# A nanobody against a Paenibacillus thiaminolyticus permease

Our target, a permease from Paenibacillus thiaminolyticus or perhaps one domain of it: MSISKTEPEEIEIYNVNSMSMNSGEEDRLLVVLTEPIHLRTIDEAISSARPVEGVAKVAQPHFRIHYNNTNYYVWLSKDEQYGAFMNADQSHTLYSLSDRSINQLQELFNDLHLWREPAGSGTGGGS

Our starting nanobody: QVQLQESGGGLVQPGGSLRLSCAASGTISKINLMGWYRQAPGKERELVASILSPDITSYAESVEGRFTISRDNVKNTLYLQMNSLKPEDTAMYYCRDAYTGSWGQGTQVTVSS

Computed backbone of the complex, before any changes:
Amino acid sequence: MSISKTEPEEIEIYNVNSMSMNSGEEDRLLVVLTEPIHLRTIDEAISSARPVEGVAKVAQPHFRIHYNNTNYYVWLSKDEQYGAFMNADQSHTLYSLSDRSINQLQELFNDLHLWREPAGSGTGGGS
Amino acid sequence: QVQLQESGGGLVQPGGSLRLSCAASGTISKINLMGWYRQAPGKERELVASILSPDITSYAESVEGRFTISRDNVKNTLYLQMNSLKPEDTAMYYCRDAYTGSWGQGTQVTVSS
Repeated sequence: MSISKTEPEEIEIYNVNSMSMNSGEEDRLLVVLTEPIHLRTIDEAISSARPVEGVAKVAQPHFRIHYNNTNYYVWLSKDEQYGAFMNADQSHTLYSLSDRSINQLQELFNDLHLWREPAGSGTGGGS
Repeated sequence: QVQLQESGGGLVQPGGSLRLSCAASGTISKINLMGWYRQAPGKERELVASILSPDITSYAESVEGRFTISRDNVKNTLYLQMNSLKPEDTAMYYCRDAYTGSWGQGTQVTVSS
């Protein structure tokens, strides 16, 4: 159990299968990030985000990120210019990602091939 | 550099409905968080509803279930459907683009018998 502002950590990124309290075990692990530049990208995205006022109404999150013993539900699209996250363990504050962070996360997800392909969306064989 | 123009306000009886519109024009470089705020006389401006995407919206507790925010990206227009209106909803309603910090000039909603 390590909490450090400046020390290397692991960040786990999952596809979310359902948004519920104890069902995170059904989420699919996509990657474990350990590279400092990747960790910094996630940290900057979280720290630069702005809270959205009010009671959020959200669809199922796209991803779950485990970072610093905290789970974050994340809405991020490959092709659309929006992004948001919510601390899964705290009541209900949605945070909107900055344009810069959206771009950086999209690049990271592209480079690491993290985008989920829904069932039936692929058309060709294995290319 | 975004210009925002609200319309659709008016006088309505309790239990009635109104639909507010906010037309956005000018340099729209990013679609980001947009919202409706309101201010009654003597009170602070407060959030009513906001929208980041069709699947990500937020509401003040006092209007949840009665108001619906939506956006038409083709027309660059933000909407607020207000149902089951109450006298407490009487206020000047403002559209806001959180990315630019821009505000509209407001449209008055008055709910009284």

The site includes the target's strand from V55 to V58, loop residues E53, A59 and Y82 nearby, and D99 on a helix. The binder's CDR2 pairs with that strand backbone to backbone, while CDR1 and CDR3 touch the surrounding surface. Numbering runs sequentially along each chain.

Every structure and binding effect we will see is computed rather than measured. Each mutant is built on the working design, the best so far, and compared with it.

## CDR2 and the neighboring loops

We begin with K30R, D55P and A98K. The binder's K30 rests against target Q81, its D55 makes a backbone hydrogen bond with target A59, and its A98 has no steady partner. Together, the edits appear in the model to impair binding severely. No reliable pose emerges. Proline lacks a backbone NH and could disturb the pairing, but we cannot single it out.

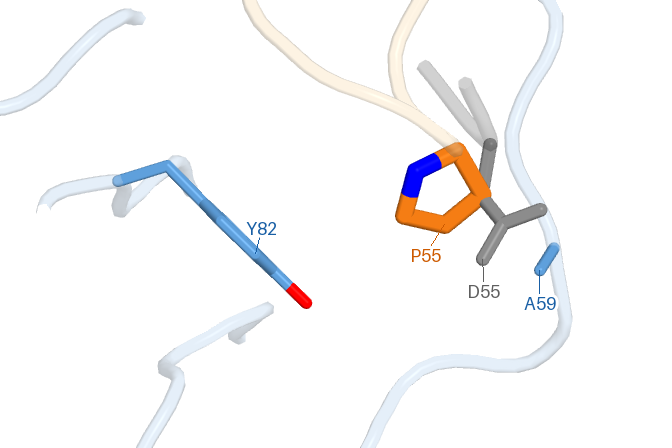
D55P near target A59 and Y82, with the old side chain gray, the new one orange and the target's residues blue. Here and below, any dashes link polar atoms that lie close in one sampled model; the discussion ignores those that don't recur across predictions.

Next come L52F, S53N and Y99R. The binder's L52 grazes the target around Y82 and S96, S53 leans on target Y82, and Y99 lies against target D99. This mutant seems, by prediction, to bind far less strongly. Its placement is uncertain, so even an arginine offered to an aspartate does not rescue this combination.

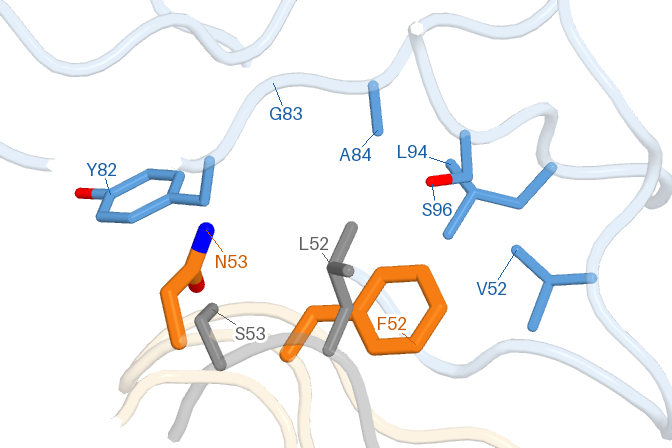
L52F and S53N with target V52, Y82, G83, A84, L94 and S96.

Now take Y99F alone, removing the hydroxyl from the ring beside target D99. The mutant is a much weaker predicted binder, with no dependable pose. Perhaps the hydroxyl suits this charged neighborhood, although the starting contacts show only packing.

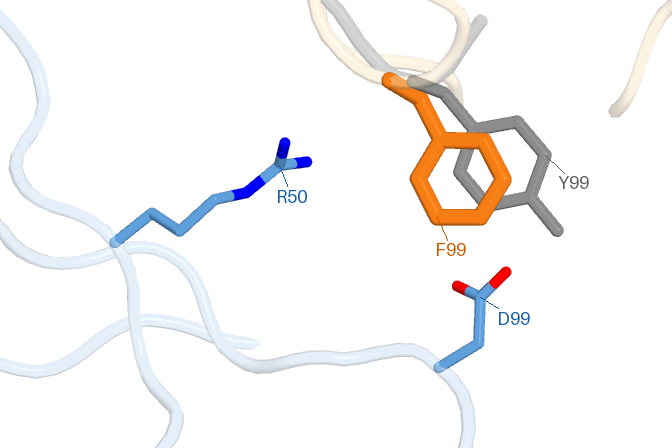
Y99F laid onto the earlier design's pose, with target R50 and D99.

S58Y replaces a binder serine that hydrogen-bonds to the backbone of target E53, G54 and V55. The computed verdict is strongly detrimental. The model cannot place the binder confidently, and a plausible reason is that a ring will not fit so close to the target's main chain.

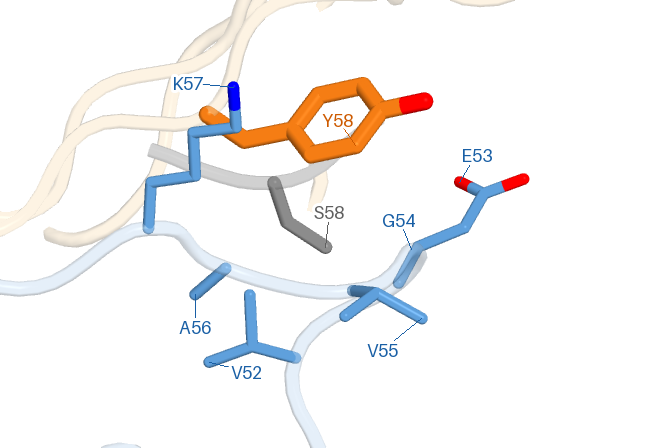
S58Y beside target residues V52 through K57.

With Y99I, a branched aliphatic side chain replaces the ring against target D99. It appears to impair modeled binding. Again the pose is unsettled. The loss is smaller than with phenylalanine, for unclear reasons, but neither purely hydrophobic replacement matches tyrosine.

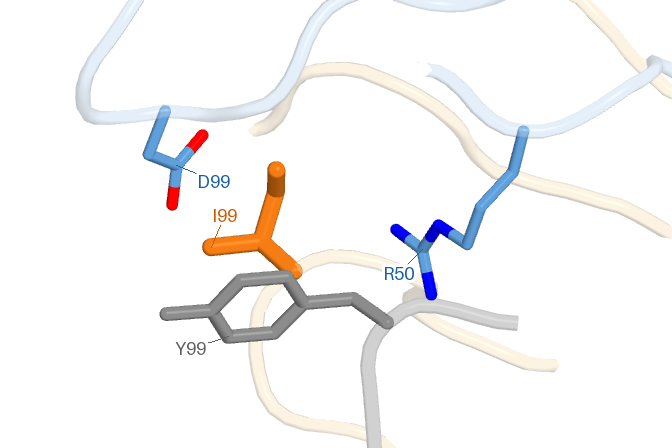
Y99I with target R50 and D99.

D55Y changes the binder residue that packs against target A59 and bonds to its backbone. This mutant is expected to bind about as strongly as the working design, which we keep. Tyrosine preserves both contacts, presumably because the hydrogen bond belongs to the main chain.

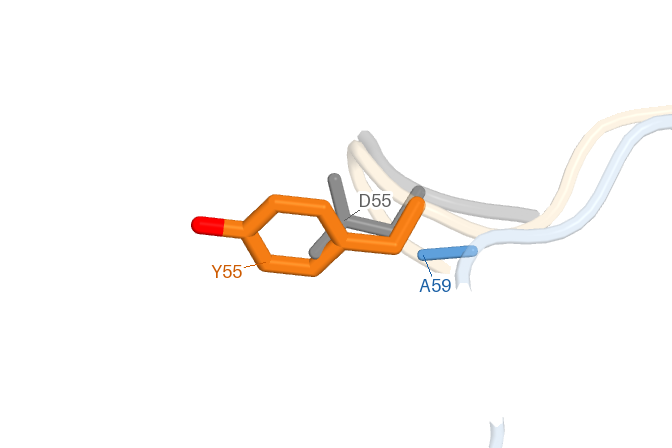
D55Y beside target A59.

We then combine T57I, S58K and Y99F. The binder's T57 pairs with the backbone of target K57, S58 bonds to the loop leading into that strand, and Y99 meets target D99. The result is a far weaker predicted binder, without a trustworthy pose. Y99F was costly enough alone, so we learn little about the other two.

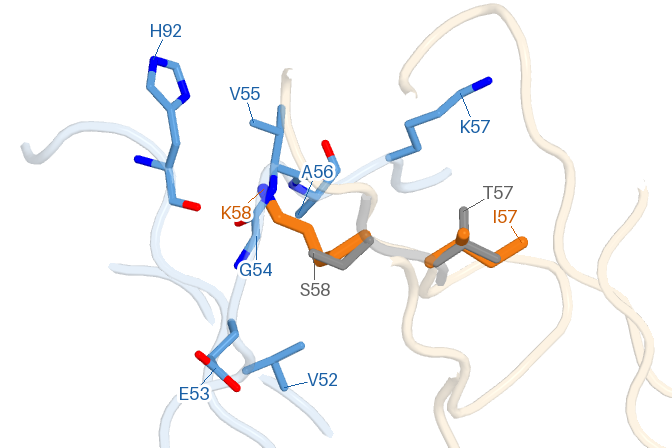
S58K and T57I laid onto the earlier design's pose, with target V52 through K57 and H92.

A98Q enlarges a CDR3 residue with no consistent target contact. The prediction comes out detrimental, and the pose becomes uncertain. Contacts do not explain this, though a small residue may help shape the loop that carries Y99.

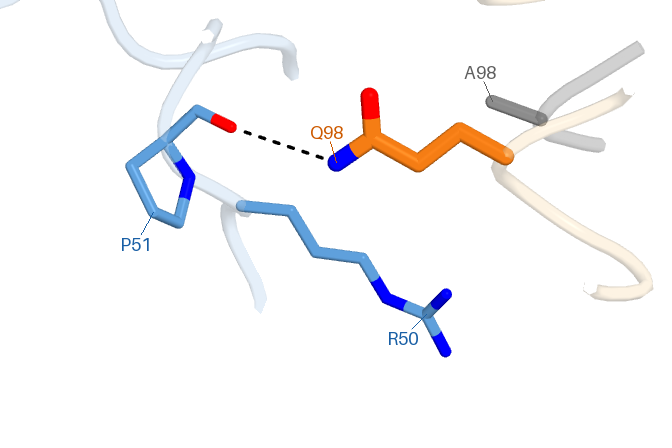
A98Q with target R50 and P51.

## The strand pairing and its flanks

Y59F edits a binder residue that pairs with the backbone of target V55 and packs against target K57. In the model, it appears to enhance binding. Phenylalanine retains both contacts, so the hydroxyl seems dispensable, although the gain itself is unexplained. Y59F joins the working design.

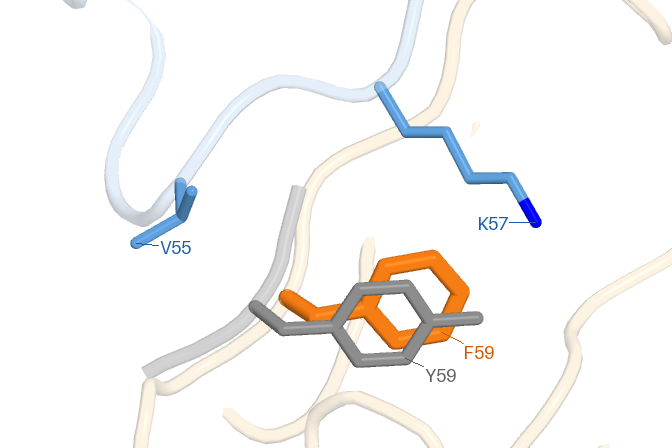
Y59F with target V55 and K57.

Consider I56N, T57Y and S58H together. The binder's I56 packs against target W75 and Y82, T57 bonds to the backbone of target K57, and S58 to that of E53 and V55. Predicted binding is much weaker, and no convincing pose remains. A polar residue on the aromatic patch and crowding at 58 are both possible causes.

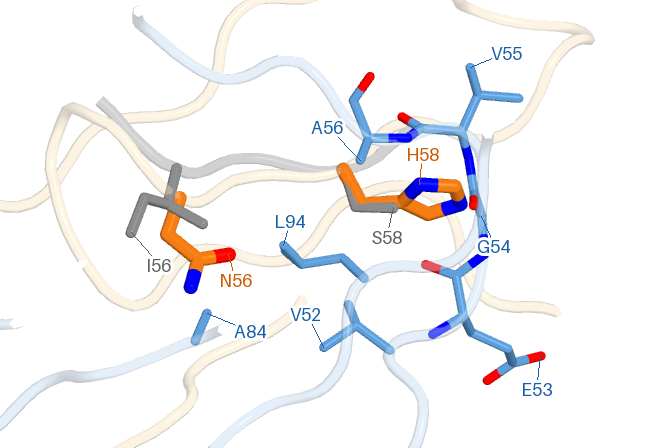
I56N and S58H laid onto the earlier design's pose, with target V52 through A56, A84 and L94.

Over in CDR1, N32L replaces an asparagine that now hydrogen-bonds to target D99. This mutant is a weaker binder in the model. Leucine packs against target Q81 and D99 but loses the hydrogen bond, probably a poor exchange beside a carboxylate.

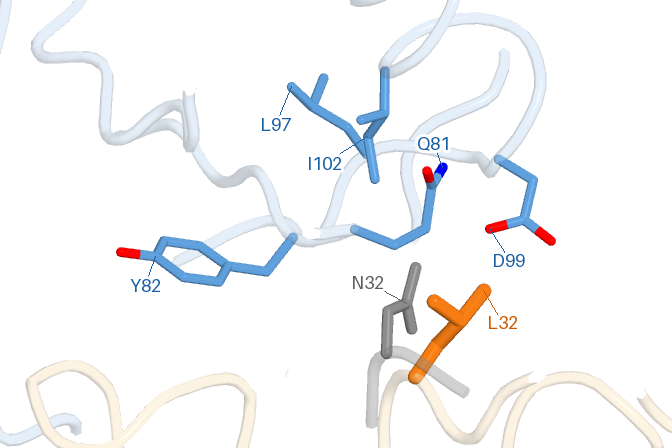
N32L with target Q81, Y82, L97, D99 and I102.

Here are S50D, S58Q and Y99M. The binder's S50 just brushes target V52, S58 bonds to the backbone of target E53 and V55, and Y99 sits against target D99. The computed effect is heavily detrimental, leaving the pose unresolved. The set enlarges 58 and removes Y99, echoing earlier losses, but blame cannot be divided.

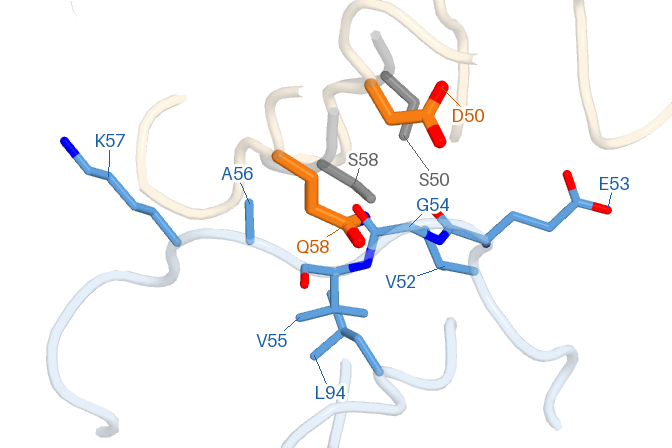
S58Q and S50D with target V52 through K57 and L94.

## The Y82 patch and the adjoining strand

L52I moves the branch point of a binder side chain that only skims target Y82, G83, A84, L94 and S96. It appears to strengthen predicted binding. Isoleucine settles against Y82 and S96, while the binder's I56 gains packing with target A84 and its Y37 a hydrogen bond to target E53. Its shape probably fits the patch better, and we carry it forward.

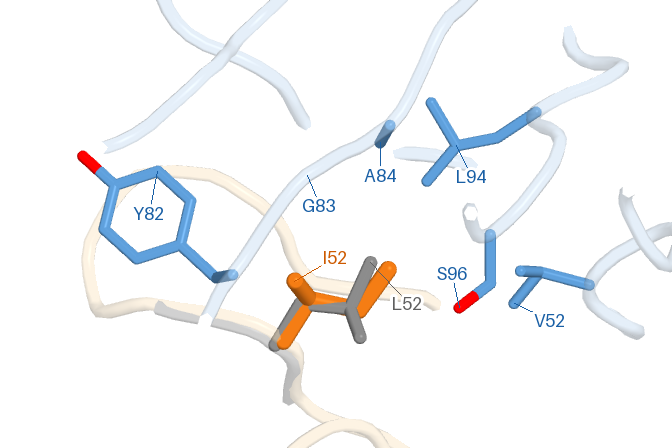
L52I with target V52, Y82, G83, A84, L94 and S96.

I52V trims one carbon from that contact with target Y82 and S96. The mutant seems to bind far less strongly in the model. Valine makes only glancing contact, and gains elsewhere, including a salt bridge from binder E64 to target K57, do not compensate. Reach apparently matters as well as branching.

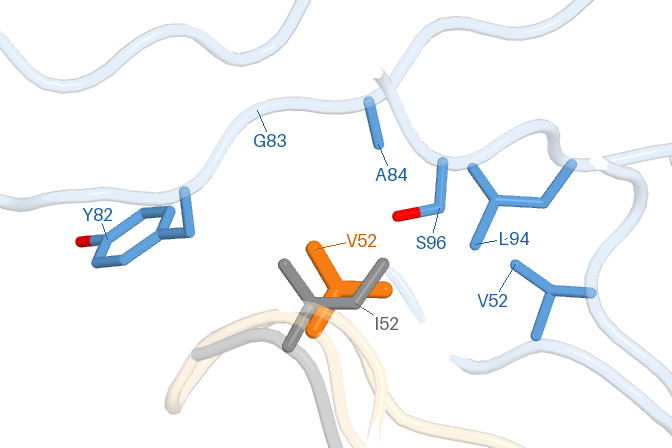
I52V with target V52, Y82, G83, A84, L94 and S96.

Now D55E, S58A and F59H arrive together. The binder's D55 and F59 pair with the backbones of target A59 and V55, and S58 bonds to the backbone from target E53 to V55. This is a stronger predicted binder, and it becomes the working design.

Both pairings survive. E55 adds a hydrogen bond to target H62, and H59 packs against target V55 and makes a further bond to its backbone. A58 gives up serine's bonds, and the binder's Y37 loses its bond to target E53. No edit can claim the gain alone, but smallness at 58 seems to matter more than the hydroxyl.

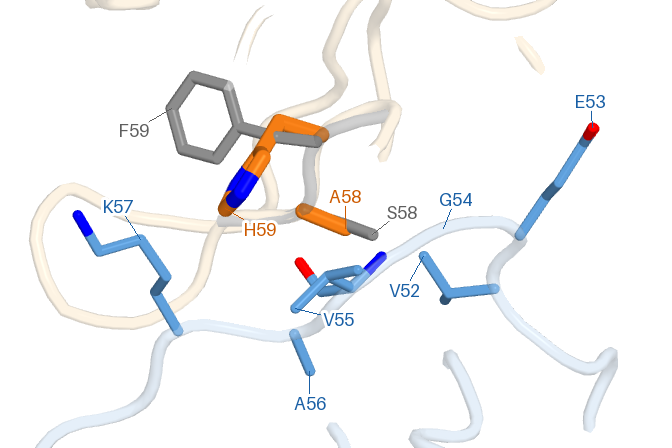
S58A and F59H with target V52 through K57.

N32K replaces the CDR1 asparagine, which at this point bonds to target S96 and the backbone of L97. The predicted effect is inconsequential, so N32 stays. Lysine trades those bonds for a salt bridge with target D99. Set beside leucine, this suggests that the position needs a polar interaction but has a choice of partners.

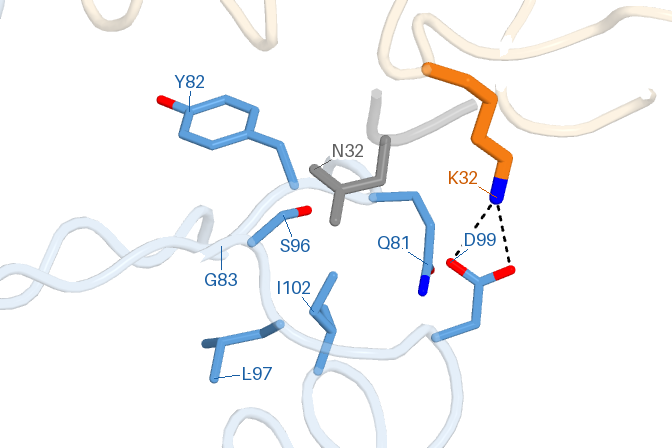
N32K with target Q81, Y82, G83, S96, L97, D99 and I102.

I52Y, S53W and T57Y put aromatic rings into CDR2. The binder's I52 packs against target Y82 and S96, S53 also touches Y82, and T57 pairs with target K57. Modeled binding appears badly impaired, with no credible pose. Crowding is a reasonable guess, though we cannot say which ring is responsible.

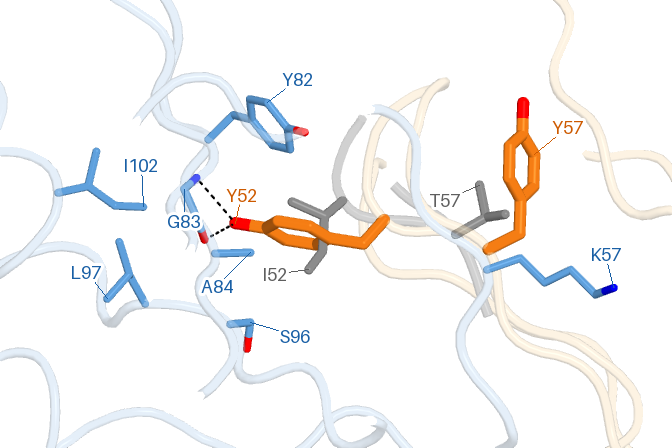
I52Y and T57Y with target K57, Y82, G83, A84, S96, L97 and I102.

## What the target wants

The best design overall carries L52I, D55E, S58A and Y59H: QVQLQESGGGLVQPGGSLRLSCAASGTISKINLMGWYRQAPGKERELVASIISPEITAHAESVEGRFTISRDNVKNTLYLQMNSLKPEDTAMYYCRDAYTGSWGQGTQVTVSS

It is predicted to bind far better than the start, with moderate confidence in the interface.

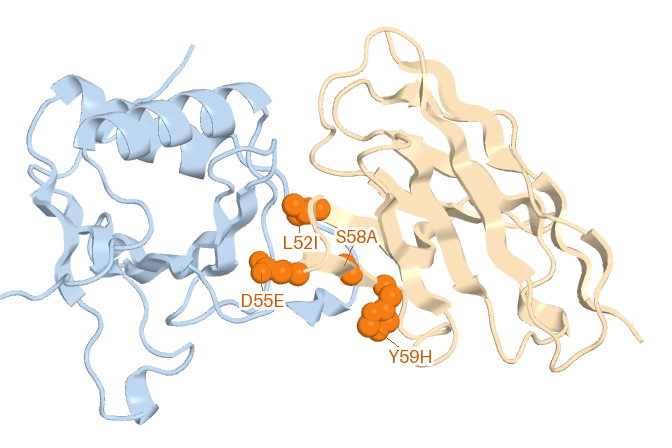
The whole final complex, target pale blue and binder pale orange, with side chains that differ from the start as orange spheres.

The predictions favor a CDR2 whose positions 55, 57 and 59 pair with the backbones of target A59, K57 and V55. Side chains can vary at the ends: aspartate, tyrosine and glutamate all keep the pairing at 55, as do tyrosine, phenylalanine and histidine at 59. The best combination uses E55 and H59 for additional hydrogen bonds, with a small residue at 58.

On the patch around target Y82, they favor isoleucine at binder position 52, supported by I56, which was never changed alone. Near target S96 and D99, they favor a polar side chain at binder position 32 and tyrosine at 99, with alanine retained at 98.

By the same predictions, avoid bulk at 58, valine at 52, leucine at 32, a larger residue at 98 and the loss of Y99. Proline at 55 and aromatics at 52 are also suspect, though they appear only alongside other edits.